The target was a response regulator receiver domain-containing protein from Actinomycetes.

Target sequence: MATVLIVEDDPLIASFIQKALVRRGHDVEWVQTGKAALDRIDKTGVDLQLLDLGLPDIDGLDVLRQLKERGDQTPVIVITSRSDPVDRSKAESFGVKAYLTKPFPLADLFALVDAAL

Starting minibinder sequence: DEEEEMELLADYLKFLNAEIQRALARAMRELAEGEIDDEEALERARRAVDRFEELLEEAIEFFFPDSSRGEKREALRKVFRWLAEEARRRAQ

Structure prediction before any mutation:
Amino acid sequence: MATVLIVEDDPLIASFIQKALVRRGHDVEWVQTGKAALDRIDKTGVDLQLLDLGLPDIDGLDVLRQLKERGDQTPVIVITSRSDPVDRSKAESFGVKAYLTKPFPLADLFALVDAAL
Amino acid sequence: DEEEEMELLADYLKFLNAEIQRALARAMRELAEGEIDDEEALERARRAVDRFEELLEEAIEFFFPDSSRGEKREALRKVFRWLAEEARRRAQ
């Protein structure tokens, strides 16, 4: 059992992922902004972050940058509609476990989550 | 349980639909702005439809891996009925 933090402002995908991971035995928390994600990670106890880059307040790449500056080692899987190779390259430079573009196969999501935990 | 599986599949289908609609809208916008021609816009539309079908098939197999083809069809029928009911409630 692990605590997974979903950082996603779209309730359709967030609700689906949350329900699916709770059913698989994980504790799941959901925040809708990058600021909320940074605040939650600071309180520790998150084992995996599922991070969208297209957040309403700050760019998800800036979330990754700030986490790296803080020395945070929480695993991150990026889940986003942004398919630009530059965005993927930047995310990879911050050491994310994977970069999953929407829409995605369910098996891929769950395999990546399992591998990151 | 079957109701939880149906709800999860229904939620996933709503997510897939939203993503395909965004892809189509993007292609239509780029066509109107002259960034792509009509053949490229049609190819993107075809790819979006193919992607939806592929992901739908994968999702059904993921949720009901040991079910017969008939059982999978019945499950999908129930999901679409559930989605239609939800859409009707939202329109009111």

All structures and binding effects described here were computed, and would need experiments to confirm them.

The mutant Tyr12Thr + Glu58Lys was predicted to be severely damaging, and the starting design remained the template. Binder Tyr12 had rested against target Phe16 and Leu106 and hydrogen-bonded to the Phe104 backbone, while binder Glu58 had contacted target Pro105. The mutant could not be placed reliably on the target. Threonine probably lacked the reach for tyrosine's contacts, although the charge reversal may also have contributed.

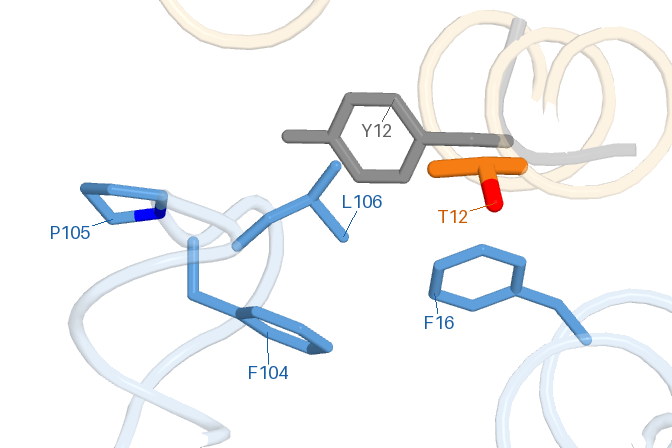
Tyr12Thr overlaid on the earlier pose, with the old side chain gray, the new one orange, and target Phe16, Phe104, Pro105 and Leu106 blue. Throughout, dashed lines are the polar contacts of just the one model drawn; only those that persist from model to model count as bonds in the text.

Phe62Leu + Ala87Leu was predicted to be tolerated, without displacing the template. On the binder's second helix, Leu62 kept phenylalanine's contacts with target Leu106 and Phe110 but lost Ala107, suggesting that a smaller hydrophobic group could serve there. Position 87, on the third helix, had no stable target contact in either form.

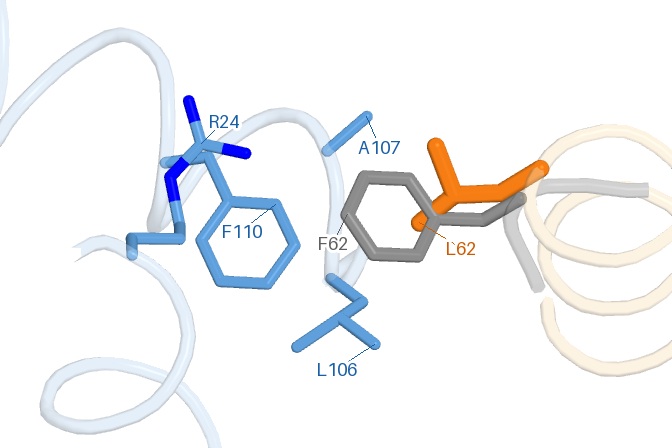
Phe62Leu beside target Leu106, Ala107 and Phe110.

With Asp11Glu + Ala18Leu, predicted affinity rose, and this mutant became the template. On the binder's first helix, Glu11 preserved aspartate's contact with target Phe16 and salt bridge to Lys19, and also lay against the Lys19 side chain. Binder Ala18 had only grazed target Leu12, whereas leucine reached Ile13. Both longer side chains plausibly buried more nonpolar surface, but their contributions were not separated.

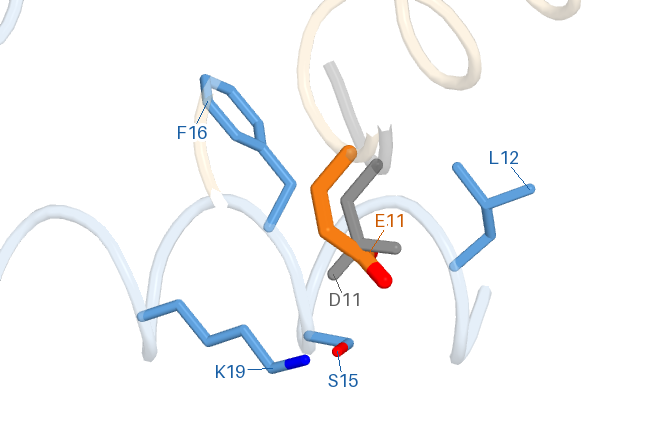
Asp11Glu near target Ser15, Phe16 and Lys19.

Leu8Met + Arg22Lys lowered predicted affinity and was discarded. Binder Met8 retained leucine's contacts with target Phe16, Lys19 and Ala20. Binder Lys22, however, lost arginine's salt bridge to target Asp10 while staying near the positive Lys102, so it may have kept a repulsion without the offsetting attraction. Binder Glu11 also lost contact with target Phe16.

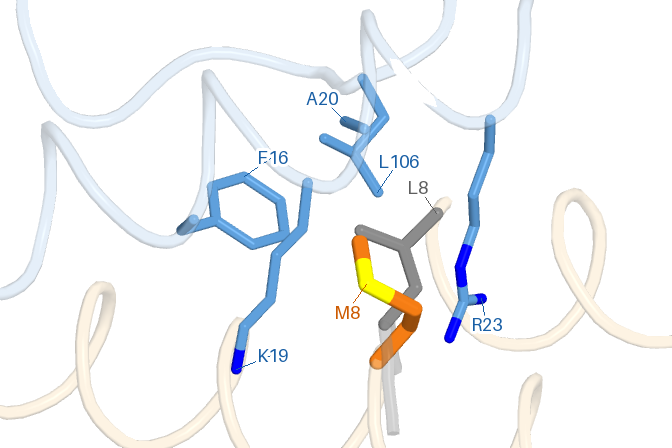
Leu8Met near target Phe16, Lys19 and Ala20.

Glu19Met + Arg51Tyr was predicted to be advantageous and was carried forward as the template. Binder Met19 gave up glutamate's hydrogen bond to target Ser81, kept Lys102 and Pro103, and added Ile13. Binder Arg51 had only skimmed the target's Pro103–Pro105 loop, whereas tyrosine settled against Pro103 and hydrogen-bonded to its backbone. This largely nonpolar patch appeared to suit uncharged side chains, though either mutation could have driven the gain. Binder Glu11 also acquired a hydrogen bond to target Ser15.

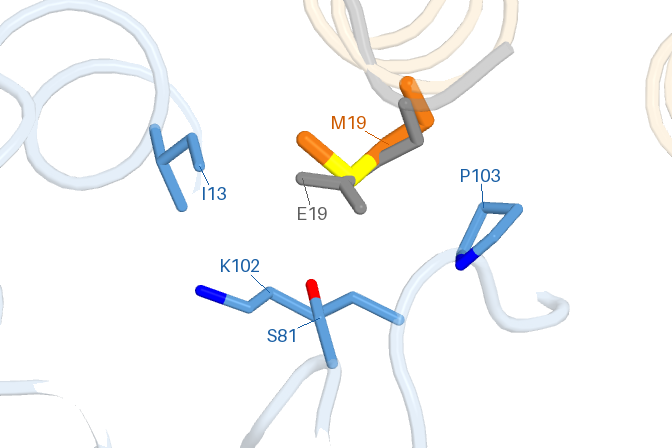
Glu19Met among target Ile13, Ser81, Lys102 and Pro103.

Predicted affinity fell sharply for Glu7Trp + Leu55Phe, which was not retained. Binder Trp7 replaced a salt bridge to target Lys19 with a nonpolar contact, although binder Glu11 now paired with that lysine. Binder Phe55 touched target Pro103, Phe104 and Pro105, as leucine had, while binder Leu8 lost target Lys19 and Arg23. The bulkier rings may have disturbed the fit, but the contacts did not clearly account for so large a fall.

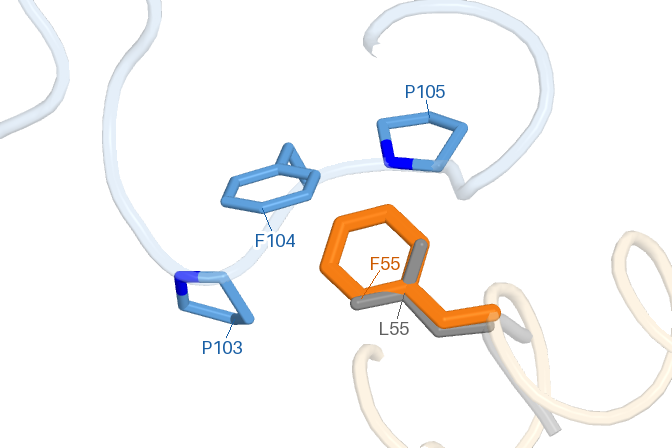
Leu55Phe against target Pro103, Phe104 and Pro105.

Glu5Ser + Glu7Asp made little predicted difference, and the template stood. Binder Ser5 exchanged a salt bridge to target Arg23 for a hydrogen bond, and binder Asp7 maintained the salt bridge to target Lys19. Shorter polar side chains apparently sufficed near the start of the first helix.

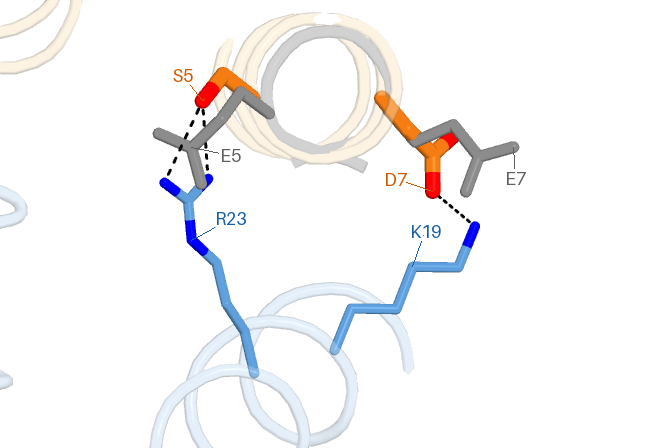
Glu5Ser and Glu7Asp with target Arg23 and Lys19.

Leu8Tyr + Phe62Met was predicted to be damaging and was set aside. Binder Tyr8 still met target Phe16, Ala20 and Arg23 but lost Lys19, while binder Met62 kept target Leu106 and traded Phe110 for Ala107. Binder Glu11 lost target Ser15 and Phe16, possibly because the larger residue at position 8 had nudged the helix.

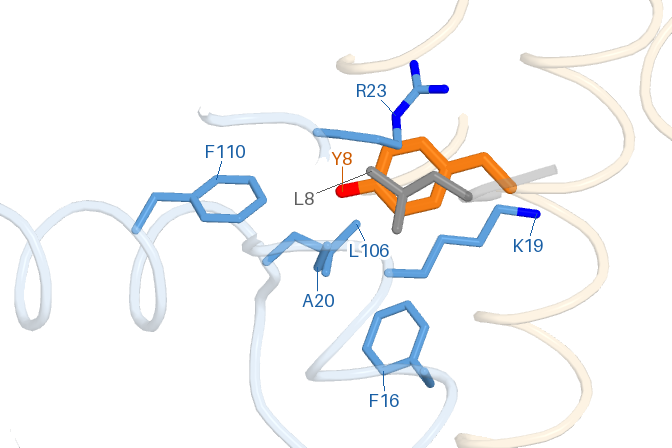
Leu8Tyr near target Phe16, Lys19, Ala20 and Arg23.

For Leu8Met + Leu18Ile, predicted affinity fell, leaving the template unchanged. Binder Met8 lost target Lys19, while binder Ile18 added target Leu12 to the existing Ile13 contact. Binder Met19 lost target Ile13, and binder Glu11 again lost target Ser15 and Phe16. Every replacement of Leu8 had separated Glu11 from Phe16, suggesting that leucine's shape helped seat this stretch.

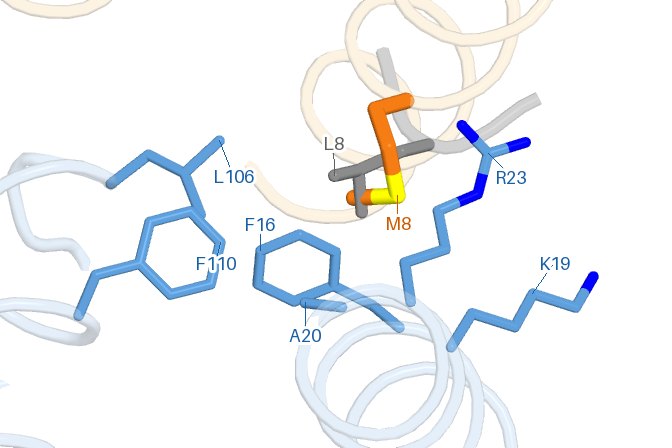
Leu8Met beside target Phe16, Lys19, Ala20 and Arg23.

Phe15Pro + Phe62Tyr reduced predicted affinity and was not adopted. Binder Phe15 had spanned target Ile13, Phe16, Lys102, Pro103 and Phe104, whereas proline touched only Leu12 and Phe16. The pose shifted, and binder Tyr62 formed new hydrogen bonds to the target's Ala20 backbone and Arg23. These apparently did not compensate for losing the central ring and placing proline, which lacks a backbone hydrogen-bond donor, within a helix.

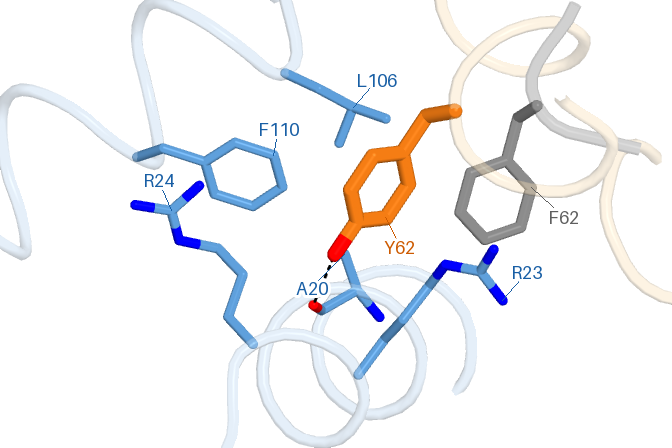
Phe62Tyr near target Ala20, Arg23, Leu106 and Phe110, with the old binder overlaid on the new pose.

Phe63Leu + Glu74Arg raised predicted affinity and supplied the next template. Binder Leu63 contacted target Leu106 as phenylalanine had, and position 74, on the third helix, had no persistent target contact before or after. Binder Ala59 newly reached target Leu106, and binder Phe62 regained target Ala107. The smaller leucine may have let the second helix sit closer, although an indirect effect of Arg74 could not be excluded.

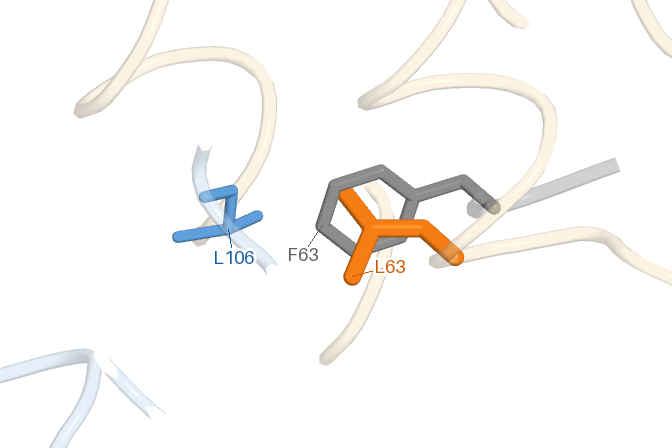
Phe63Leu next to target Leu106.

Glu5Leu + Tyr12Asn was predicted to be highly damaging and was dropped. No dependable binding arrangement emerged. Leucine could not reproduce binder Glu5's salt bridge to target Arg23, and asparagine was probably too small to bridge target Phe16, Leu106 and the Phe104 backbone. The resemblance to the Tyr12Thr mutant implicated the missing tyrosine.

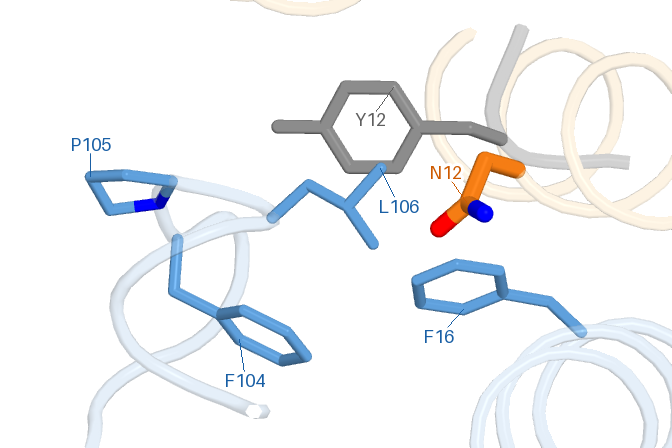
Tyr12Asn overlaid on the earlier pose, near target Phe16, Phe104 and Leu106.

Leu55Ser + Ala59Ile produced a steep fall in predicted affinity, so the template was kept. Binder Ser55 lost leucine's hold on target Pro103, Phe104 and Pro105. Despite its greater size, binder Ile59 only brushed target Phe16 and Leu106, where alanine had fitted against Leu106. Binder Tyr12 also lost its hydrogen bond to target Phe104. A cavity at one position and crowding at the other were plausible causes.

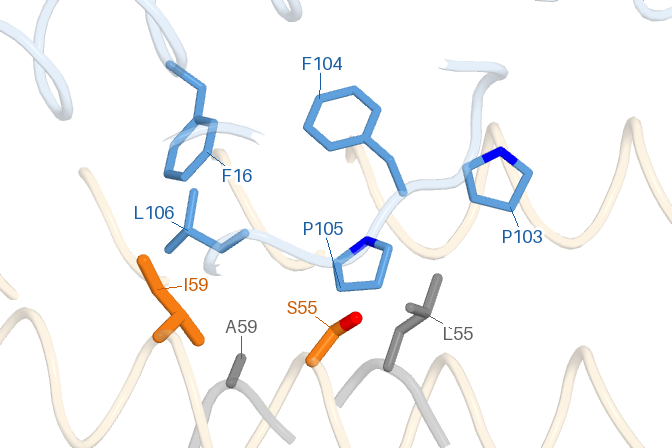
Leu55Ser and Ala59Ile beside target Phe16 and the Pro103–Leu106 segment.

Predicted affinity dropped greatly with Tyr12His + Phe15Tyr, which was also discarded. Binder His12 kept target Phe16 but lost Leu106 and the hydrogen bond to Phe104, so a shorter, more polar ring appeared an inadequate substitute. Binder Tyr15 kept most of phenylalanine's contacts but lost target Lys102.

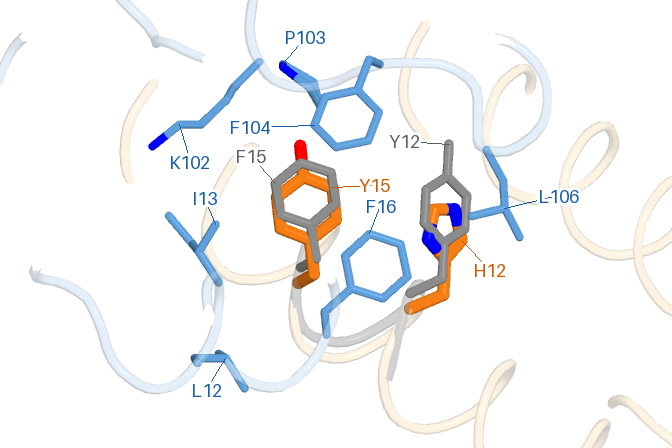
Tyr12His and Phe15Tyr among target Ile13, Phe16, Lys102, Phe104 and Leu106.

Lys14Arg + Phe15Tyr was predicted to be strongly damaging and did not replace the template. Binder Arg14 touched target Leu12 just as lysine had, whereas binder Tyr15 again lost target Lys102. Because the first change was conservative and Tyr12 was intact, the likelier cause was the added hydroxyl at position 15, which may have been hard to accommodate in this hydrophobic site.

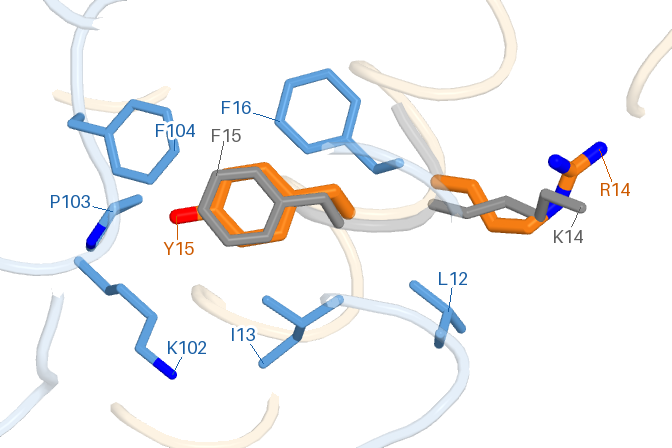
Lys14Arg and Phe15Tyr near target Leu12, Ile13, Phe16 and Lys102.

Glu11Pro + Phe62Leu caused a large predicted loss of affinity and was rejected. Binder Pro11 touched target Leu12 and Ser15 but lost glutamate's hydrogen bond to Ser15 and its contacts with Phe16 and Lys19. Binder Leu62 lost target Phe110, and binder Tyr12 lost its hydrogen bond to target Phe104. Since Phe62Leu had been tolerated in an earlier mutant, distortion of the first helix by proline was the more probable explanation.

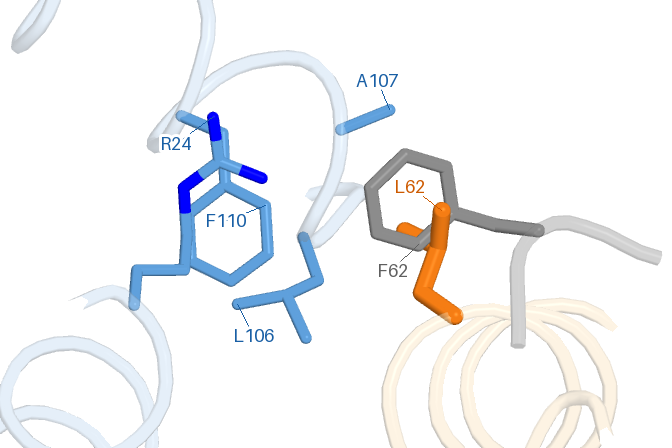
Phe62Leu with target Leu106, Ala107 and Phe110.

Leu18Ile + Phe62His left predicted affinity essentially unchanged, and the template was retained. Binder Ile18 matched leucine's contacts with target Leu12 and Ile13, and binder His62 matched phenylalanine's with target Leu106, Ala107 and Phe110. Both positions thus seemed to accept side chains of similar shape, and this result pointed to Leu8Met as the liability in the earlier Leu18Ile mutant.

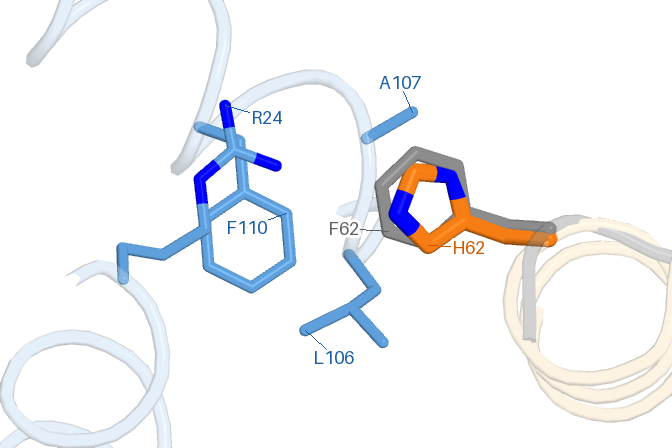
Phe62His against target Leu106, Ala107 and Phe110.

The best design overall carried Asp11Glu + Ala18Leu + Glu19Met + Arg51Tyr + Phe63Leu + Glu74Arg. Its predicted affinity was far above that of the starting design, and its interface was modelled with confidence.

Final sequence: DEEEEMELLAEYLKFLNLMIQRALARAMRELAEGEIDDEEALERARRAVDYFEELLEEAIEFLFPDSSRGEKRRALRKVFRWLAEEARRRAQ

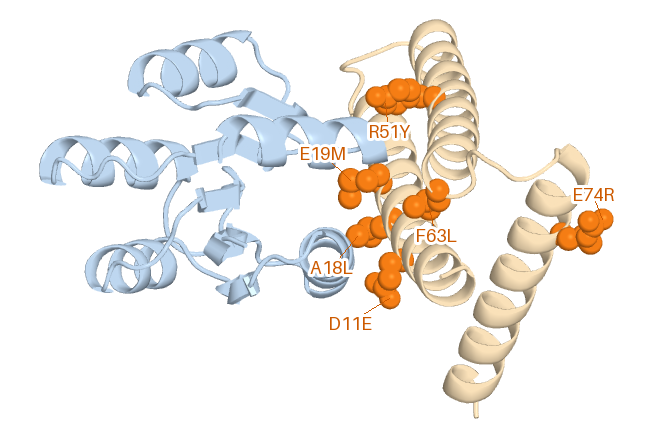
The final complex, with the target pale blue, the binder pale orange, and side chains that differ from the start shown as orange spheres.

Taken together, the predictions favored a binder that covered the target's hydrophobic surface from Ile13 and Phe16 to the Pro103–Leu106 segment. Binder Tyr12, with its ring and hydrogen bond to the target backbone, and the nonpolar ring of Phe15 appeared to carry the interface, supported by leucines at 8 and 55. The favored binder also had longer hydrophobic residues at 18 and 19, tyrosine at 51, a small residue at 59 and leucine at 63. Binder position 62 accepted phenylalanine, leucine or histidine.

Around this core, the predictions favored binder Glu11 against target Ser15 and Lys19, binder Arg22 opposite target Asp10, and polar or acidic residues at binder positions 5 and 7 facing target Arg23 and Lys19. They disfavored prolines within the first helix, shorter residues at 12, a hydroxyl on the ring at 15, and departures from leucine at 8 or 55. Because all mutations were made in pairs, these preferences for individual positions remained inferences.